Mutations in a minibinder against a thioredoxin-like protein

The target is a thioredoxin-like protein from Sporolactobacillaceae.

Target sequence: MIKNIGDWLGKGISPETFMKKMKKNRDLFESKYQLFHLTEEDEAFFTDAASKNIRCVIITADWCGDAARSIPVVFQIMESAGIPIEVFIVDDNPDLIDQFRVLGGRSVPVVLFTSDNGDVLGQWGPRPAYIQEPMVEFKALGLDPESEEYQTKIMDVRKEIVRRYGEGAEYQPLVVKELRELLKEIS

Starting binder sequence: QKVEFYEAEVFAWNAETDSLLTTKLMKLPKDSGLTEKELRKKAKEFVKDYIDPSVKDFDVLIIPIK

This is the structural model for those sequences.
């Protein structure tokens, strides 16, 4: 069944407004924004994908460090391609984020591609698959969140996620690759 | 008695959403006799004022630099 968010289209804020209002993670966001460079091949791909009349809807918040790493990449890609972006602050939009829960939670960022009438054609987030993998495997164990085993293992998972992100821009090509794969499936 | 310090990155994590939050540099005492639990408590107090009020539950992860 195709989800539809037509009731939200036109009600989000712009990337410029989101960035201007950031209070948390601004330095991290700006650093990752400056590190990202779109290749000519990738730019051509995304510009061609824009001909599919798609919109980009992002559910996020400035407090999210995962978003501060990926959203600079998404913003630059979509701006280069001419794909319209609307941003919804997760804390103000529980009814929206609850339609796109990841691993049972309100995990952000959520990047949606929609048609002009709001049909959801693709969903990306909160992390590239390689970086998210430790969390996926952990959740599959089905541990009781109150157990000592859960508390011990979640700390190892968090450490591995940080390691996989790296300290620089190493994760950014993974975001690009996954967005290309997602948009390619939109016919 | 001479107290040596090391720098560490303190990663705050939203325990409810499994999201990264803020990351701060902190100097932590070397060979202080503090347990890992005590070091995390110290780091949690250090980053507390930088955590958005909407975040109901957070943990910290300490990763020494170099």
């Amino acid at each position: 069944m195709i989800k539809n968010i037509g009731d939200w289209l036109g009600k989000g804020i712009s990337p410029e407004t989101f960035m201007k209002k950031m209070k948390k993670n601004r330095d991290l966001f700006e650093s990752k924004y400056q590190l990202f460079h779109l290749t000519e091949e990738d730019e051509a791909f995304f510009t061609d994908a824009a001909s599919k009349n798609i919109r980009c809807v992002i559910i996020t918040a400035d407090w999210c460090g995962d978003a501060a790493r990926s959203i600079p990449v998404v913003f630059q890609i979509m701006e280069s391609a001419g794909i319209p972006i609307e941003v919804f602050i997760v804390d103000d939009n529980p009814d929206l984020i609850d339609q796109f829960r990841v691993l049972g939670g309100r995990s952000v960022p959520v990047v949606l591609f929609t048609s002009d009438n709001g049909d959801v054609l693709g969903q990306w987030g909160p992390r590239p698959a390689y970086i998210q993998e430790p969390m996926v495997e952990f959740k599959a164990l089905g541990l009781d969140p109150e157990s000592e085993e859960y508390q011990t293992k979640i700390m190892d998972v968090r450490k591995e996620i940080v390691r996989r992100y790296g300290e620089g821009a190493e994760y950014q090509p993974l975001v690009v690759k996954e967005l290309r794969e997602l948009l390619k499936e939109i016919s | 008695q001479k107290v040596e310090f090391y720098e560490a990155e303190v990663f705050a994590w939203n325990a409810e959403t499994d999201s990264l939050l803020t990351t701060k540099l902190m100097k932590l005492p070397k060979d202080s006799g503090l347990t890992e639990k005590e070091l995390r408590k110290k780091a949690k107090e250090f980053v507390k004022d930088y955590i958005d009020p909407s975040v109901k539950d957070f943990d910290v992860l300490i990763i020494p630099i170099k």

All structures and effects on binding described here come from computed models of the complex, and none has been measured.

1. The first template, the design against which a mutant is compared, is the starting binder. The mutation Asn14Arg changes a residue on its first strand that only grazes target Trp63. Predicted binding is weaker, and the template stays. Arg14 packs against Trp63, and binder Leu21 gains a backbone hydrogen bond to target Asn25. These added contacts do not explain the loss, though a positive charge may be unwelcome on a target surface that carries several arginines and lysines.

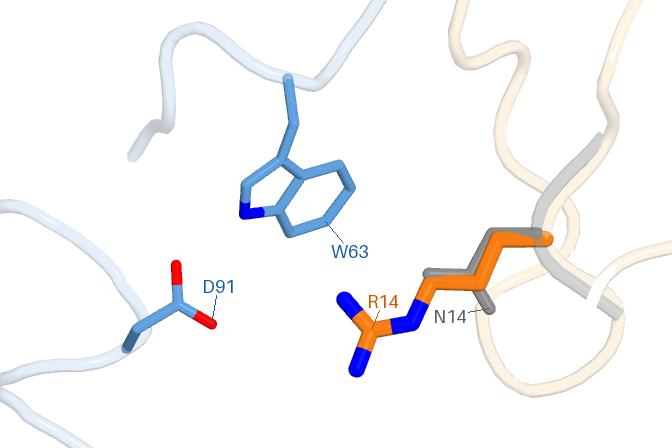
Asn14Arg beside target Trp63 and Asp91, with the old side chain in gray, the new one in orange and target residues in blue. Each close-up shows one of several predicted models, with close polar atoms joined by dashes; some don't hold up in repeat predictions, and the text doesn't count them.

2. This mutant combines Phe11His and Tyr50Glu. Binder Phe11, on the first strand, packs against target Val162, while Tyr50, in the helix, makes a backbone hydrogen bond to target Lys24. The pair is expected to help, and the mutant becomes the template. His11 and Glu50 keep the same contacts, and binder Asp52 now packs against Lys24 too. An extra negative charge near that lysine may be favorable, although no salt bridge appears and the gain cannot be assigned to either mutation alone.

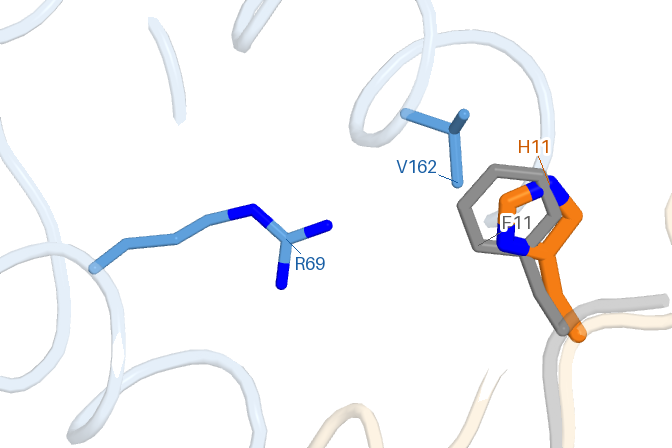
Phe11His with target Arg69 and Val162.

3. Ile51Val and Asp52Asn alter the loop after the binder's helix. Ile51 hardly reaches target Lys24, whereas Asp52 packs against target Lys24 and Trp63 and lies near the like charge of target Asp62. Predicted binding is much weaker, so neither mutation is kept. Val51 remains marginal, and Asn52 touches Trp63 but leaves Lys24. Binder Ser54 and Val55 both lose their contacts with Trp63, though Leu21 gains a backbone hydrogen bond to target Gly65. Any relief of charge repulsion seems outweighed by a shift of the loop, which either mutation could cause.

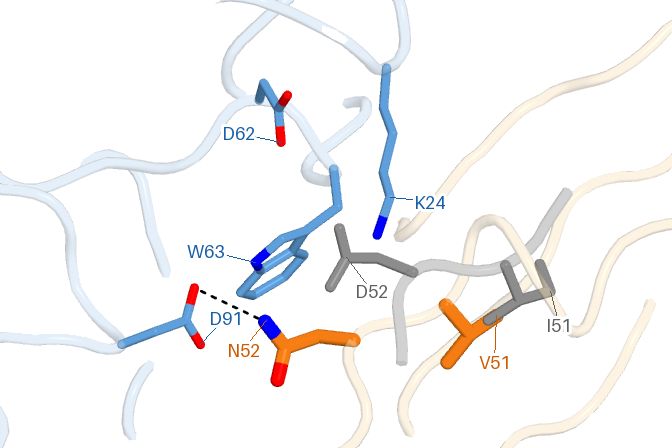
Asp52Asn and Ile51Val with target Lys24, Asp62, Trp63 and Asp91.

4. Glu9Leu and Val60Asp come together. Binder Glu9, on the first strand, sits near the like charge of target Glu167, and Val60, on the third, only brushes target Met155. The combination is predicted to be very harmful and is dropped. Leu9 finds no steady partner, and Asp60 stays at the fringe of Met155. Binder Asp49 gains a backbone hydrogen bond to target Lys24, but binder Leu20, Asp52 and Ser54 lose contacts with target Asp66, Lys24 and Trp63, respectively. Since its neighbors on the strand face the target, Val60 probably points into the binder's core, where a charge could disturb the fold. The leucine may also contribute.

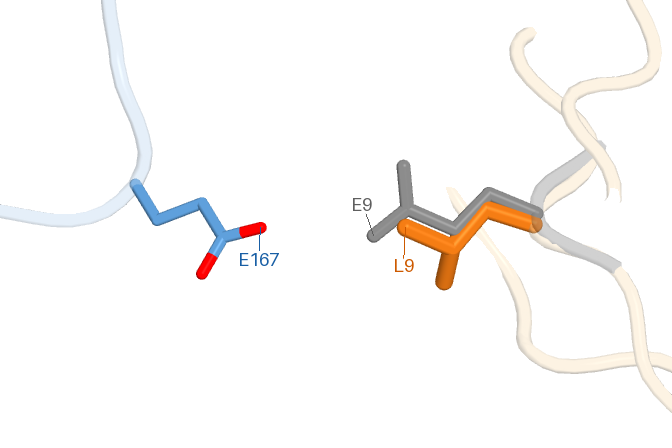
Glu9Leu with target Glu167.

5. The mutations are Trp13Gln and Asp49Thr. Binder Trp13, on the first strand, packs against target Arg127, Arg158 and Ile161, while Asp49, in the helix, has only a glancing contact with target Lys24. Together they are expected to hurt badly, and the template is unchanged. The mutant cannot be placed reliably on the target, so its contacts are unknown. Loss of the tryptophan is the likelier cause, because a flat aromatic ring suits arginine and isoleucine side chains better than a small amide does. The effect of Asp49Thr is not separated, however.

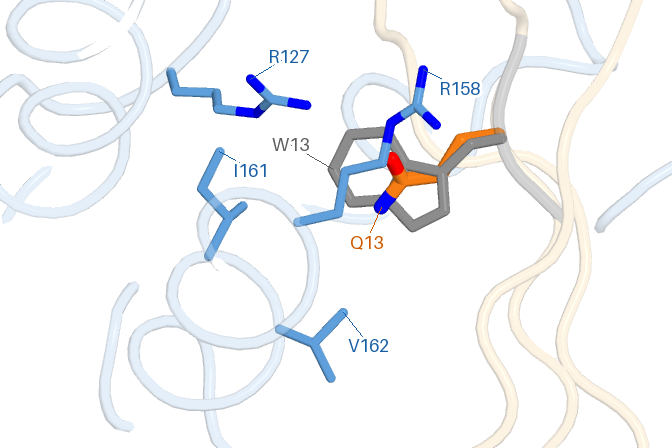
Trp13Gln with target Arg127, Arg158, Ile161 and Val162.

6. Ser19Asn lies on the binder's second strand, where the serine is only loosely in touch with target Trp63, Cys64, Asp66, Val108 and Arg127. Predicted binding is stronger, and this mutant takes over as the template. Asn19 packs against Trp63, Cys64 and Val108, and forms hydrogen bonds to Asp66 and the backbone of Val108. Binder Leu21 also gains a backbone-to-backbone hydrogen bond with target Gly65. The longer side chain appears to fill a pocket that serine leaves partly empty, bringing its amide within reach of polar partners.

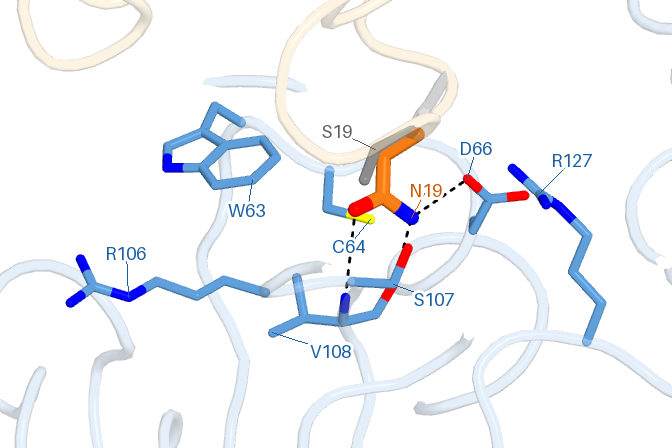
Ser19Asn among target Trp63, Cys64, Asp66, Arg106, Ser107, Val108 and Arg127.

7. Trp13Phe puts a smaller ring where the binder's tryptophan rests on target Arg127, Arg158 and Ile161. The mutation is predicted to be harmless, but with no gain the template keeps Trp13. Phe13 holds on to Arg158 and meets target Val162 in place of Arg127 and Ile161, while binder Asn19 adds a hydrogen bond to target Ser107. Taken with mutant 5, this suggests that the site prefers an aromatic ring without needing tryptophan in particular.

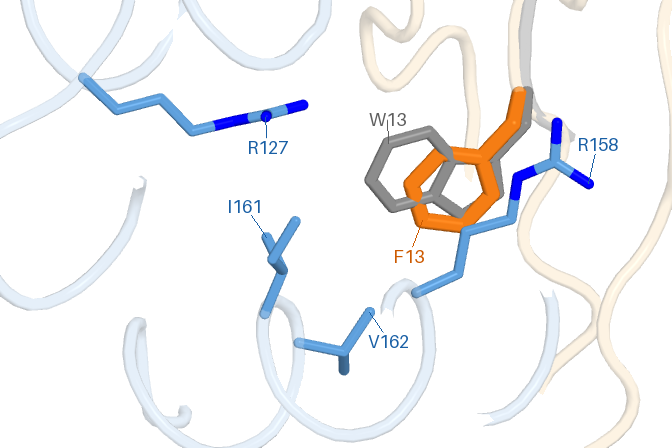
Trp13Phe with target Arg127, Arg158, Ile161 and Val162.

8. Glu16Asp shortens a binder loop residue that has no steady contact with the target. Predicted binding is about the same, and Glu16 stays. Asp16 likewise makes no lasting contact, although binder Ser54 now packs against target Asp91. The charge is preserved and the side chain probably faces solvent, which would leave little to change.

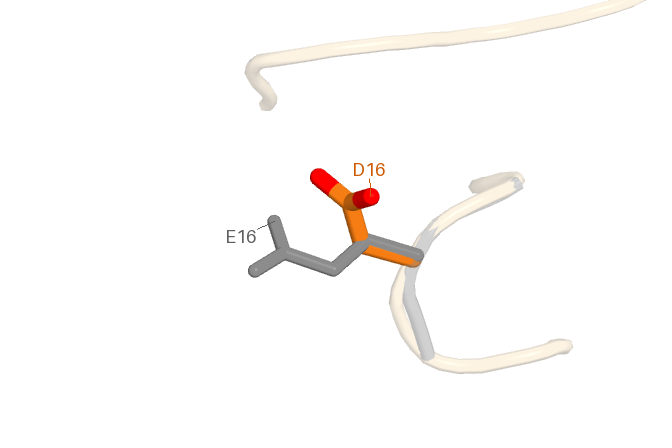
Glu16Asp, with no target residue near enough to be drawn.

9. This mutant carries Val3His and Leu21Ile. Binder Val3, near the start of the chain, has no steady target partner. Leu21, on the second strand, packs against target Trp63 and makes backbone hydrogen bonds to target Asn25 and Gly65. The pair is expected to make little difference and is not carried forward. His3 stays clear of the target, and Ile21 reproduces the leucine's contacts, plausibly because they need only a backbone and a hydrophobic side chain of similar size. Binder Ser54 gains contact with target Asp91, and binder Leu20 loses its packing against target Gly65, Asp66 and Tyr165 at no evident net cost.

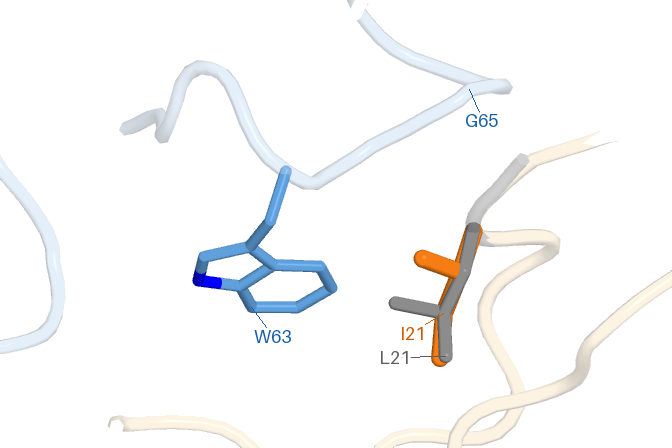
Leu21Ile with target Trp63 and Gly65.

10. Asp31Pro changes a binder loop residue with no lasting target contact. It is predicted to be neutral, leaving the template as it is. Pro31 is also away from the interface, and the loop seems to accept its rigid ring. Binder Ile63 stops packing against target Val162, which suggests that this contact is dispensable.

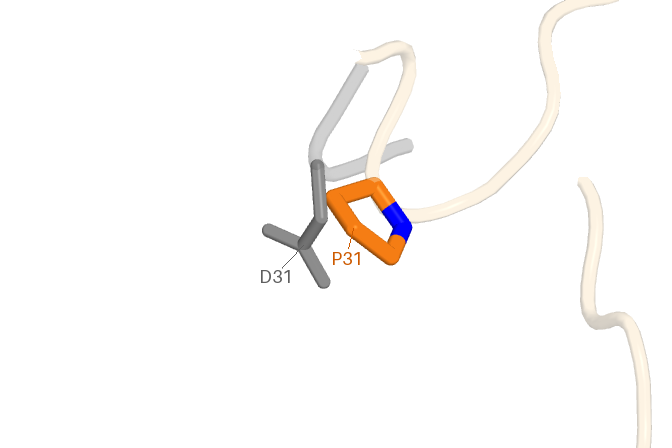
Asp31Pro, with no target residue close enough to show.

11. Thr17Ser removes a methyl group in the loop before the binder's second strand. The threonine packs against target Arg106 and makes a backbone hydrogen bond to target Ser107. Predicted binding hardly moves, and Thr17 is retained. Ser17 keeps the hydrogen bond but loses Arg106, while binder Ser54 picks up target Asp91. The methyl group's packing therefore seems to add little.

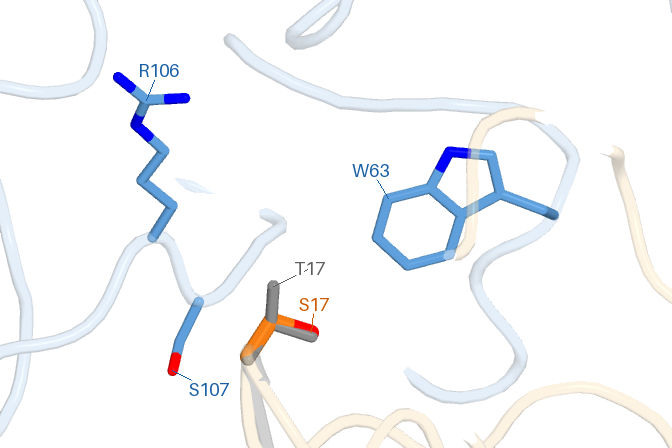
Thr17Ser with target Trp63, Arg106 and Ser107.

12. Leu20Lys is paired with Val55Tyr. Binder Leu20, on the second strand, packs against target Gly65, Asp66 and Tyr165 and makes backbone hydrogen bonds to Gly65 and Asp66. Val55, in the loop after the helix, packs against target Trp63. The mutant is expected to bind far more weakly and is set aside. Lys20 keeps the backbone bonds and touches target Val162, but gives up the old packing and brings its charge close to target Arg69. Tyr55 still meets Trp63. Binder Leu21 and Glu50 lose their backbone bonds to target Gly65 and Lys24, and binder Asp52 moves away from target Asp62. Repulsion from Arg69 and crowding by the tyrosine are both plausible causes.

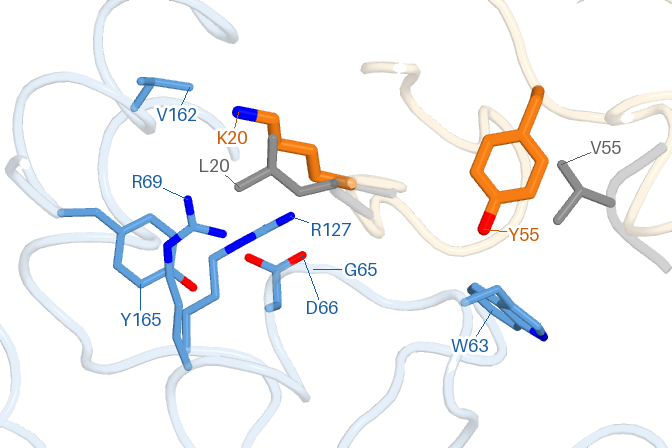
Leu20Lys and Val55Tyr with target Trp63, Gly65, Asp66, Arg69, Arg127, Val162 and Tyr165.

13. Here Leu20Val accompanies Val55Tyr. In the template, Leu20 lies against target Gly65, Asp66 and Tyr165, and Val55 against target Trp63. This pair is predicted to be very harmful, and the template stands. The models give no dependable binding position. Valine carries no charge, so repulsion at position 20 cannot account for both this mutant and the previous one. The shared tyrosine may be too bulky, or position 20 may need leucine's shape, and these mutants cannot distinguish the two.

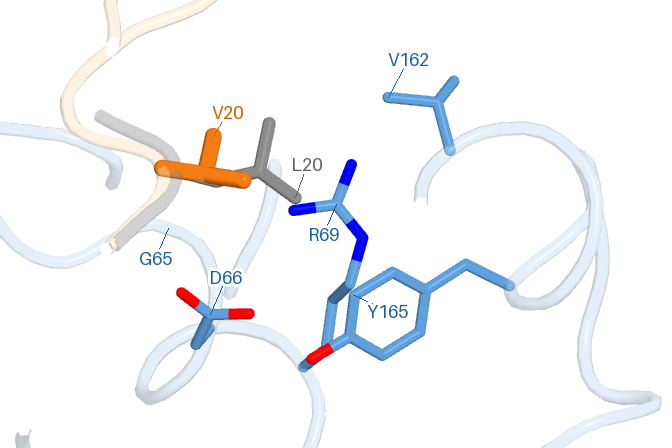
Leu20Val with target Gly65, Asp66, Arg69, Val162 and Tyr165.

14. Leu21Ile and Asp31Pro are now combined. Binder Leu21 touches target Trp63 and bonds through its backbone to target Asn25 and Gly65, while Asp31 has no steady partner. Predicted binding is essentially unchanged, and neither mutation is adopted. Ile21 again keeps the leucine's contacts, and Pro31 makes none that last. Binder Leu20 loses packing against target Gly65 and Asp66 but gains a backbone-to-backbone bond with Asp66. Binder Ser54 trades its hydrogen bond to Trp63 for packing against target Asp91. These small rearrangements appear to balance, in keeping with mutants 9 and 10.

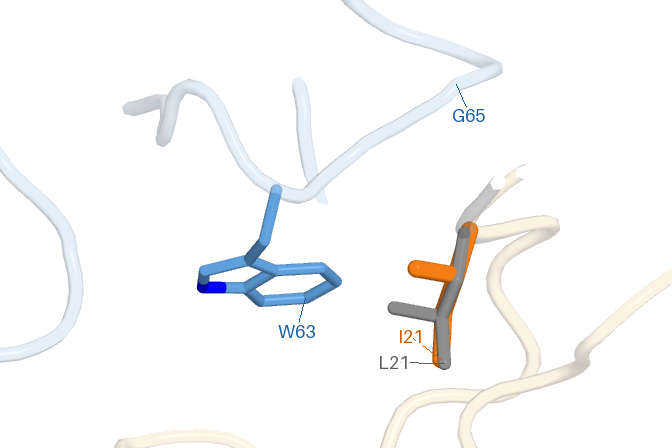
Leu21Ile beside target Trp63 and Gly65.

15. Ala15Asn enlarges a binder loop residue that just reaches target Arg158. It is expected neither to help nor to hurt, so Ala15 remains. Asn15 forms a hydrogen bond to Arg158, but binder Asp59 loses both its salt bridge and its packing with that arginine. The arginine seems simply to exchange one partner for another.

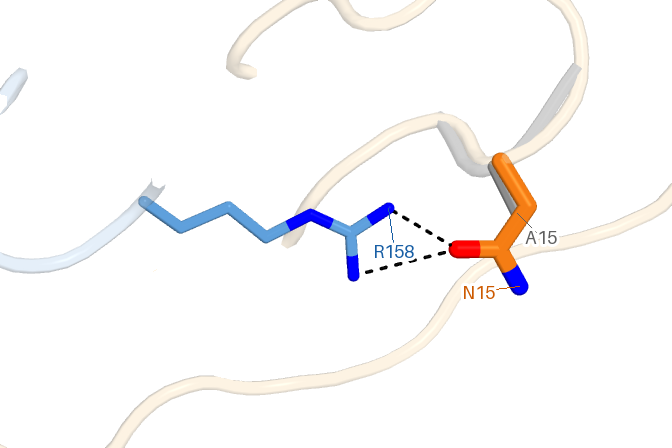
Ala15Asn with target Arg158.

16. Trp13Phe is joined by Asn19Thr. Binder Trp13 packs against target Arg127, Arg158 and Ile161. Asn19 packs against target Trp63, Cys64 and Val108 and hydrogen-bonds to target Asp66 and the Val108 backbone. Predicted binding falls sharply, and the template is kept. Phe13 sits on Arg158 and target Val162 as in mutant 7, while Thr19 only skims Trp63 and Cys64. Binder Thr17 loses target Arg106 and Ser107, and binder Glu50 loses target Lys24. New polar contacts from binder Asp18, Thr22 and Thr23 to target Arg158, Asn25 and Arg69, respectively, do not compensate. Since Trp13Phe alone is predicted to be harmless, Asn19Thr is the likely cause. Its short, branched side chain probably misses the amide's partners and shifts the strand.

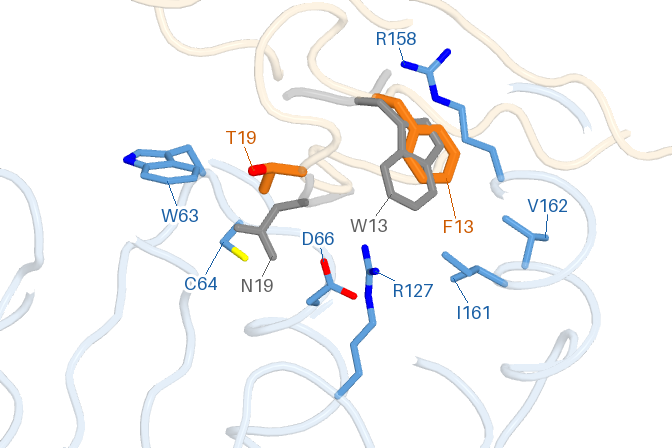
Asn19Thr and Trp13Phe with target Trp63, Cys64, Asp66, Arg127, Arg158, Ile161 and Val162.

The best design is mutant 6, which carries Phe11His, Ser19Asn and Tyr50Glu. Its interface is modelled with confidence, and its predicted binding is stronger than that of the starting binder.

Final binder sequence: QKVEFYEAEVHAWNAETDNLLTTKLMKLPKDSGLTEKELRKKAKEFVKDEIDPSVKDFDVLIIPIK

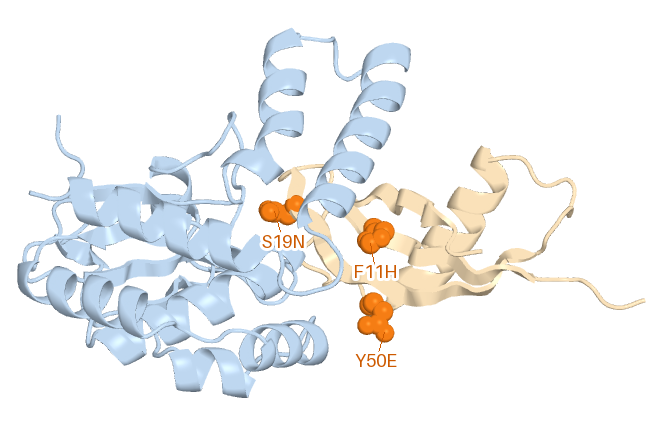
The final complex, with the target in pale blue, the binder in pale orange and the side chains that differ from the start as orange spheres.

For this target, the predictions favor a binder whose second strand lies along target Trp63 to Asp66, held by backbone hydrogen bonds from positions 20 and 21. The clearest side-chain preference is for asparagine at binder position 19, where it packs against target Trp63, Cys64 and Val108 and bonds to Asp66 and the Val108 backbone. Position 13 is best given an aromatic ring, tryptophan or phenylalanine, against target Arg158, and position 21 takes leucine or isoleucine against Trp63. His11 and Glu50 are favored as a pair. Binder Asp18, paired with target Lys139, and Leu61, against target Met155, Arg158 and Lys159, also support the modelled interface, though neither is varied here. Binder positions 3, 15, 16, 17 and 31 tolerate the substitutions tried.

The predictions argue against arginine at binder position 14 and threonine at 19. With less certainty, because the mutations come in pairs, they favor keeping Leu20, Val55 and the Ile51 and Asp52 loop, and avoiding glutamine at 13 or a charge at 60. Neither adding a contact nor removing a nearby like charge is enough to ensure stronger predicted binding when other parts of the interface shift.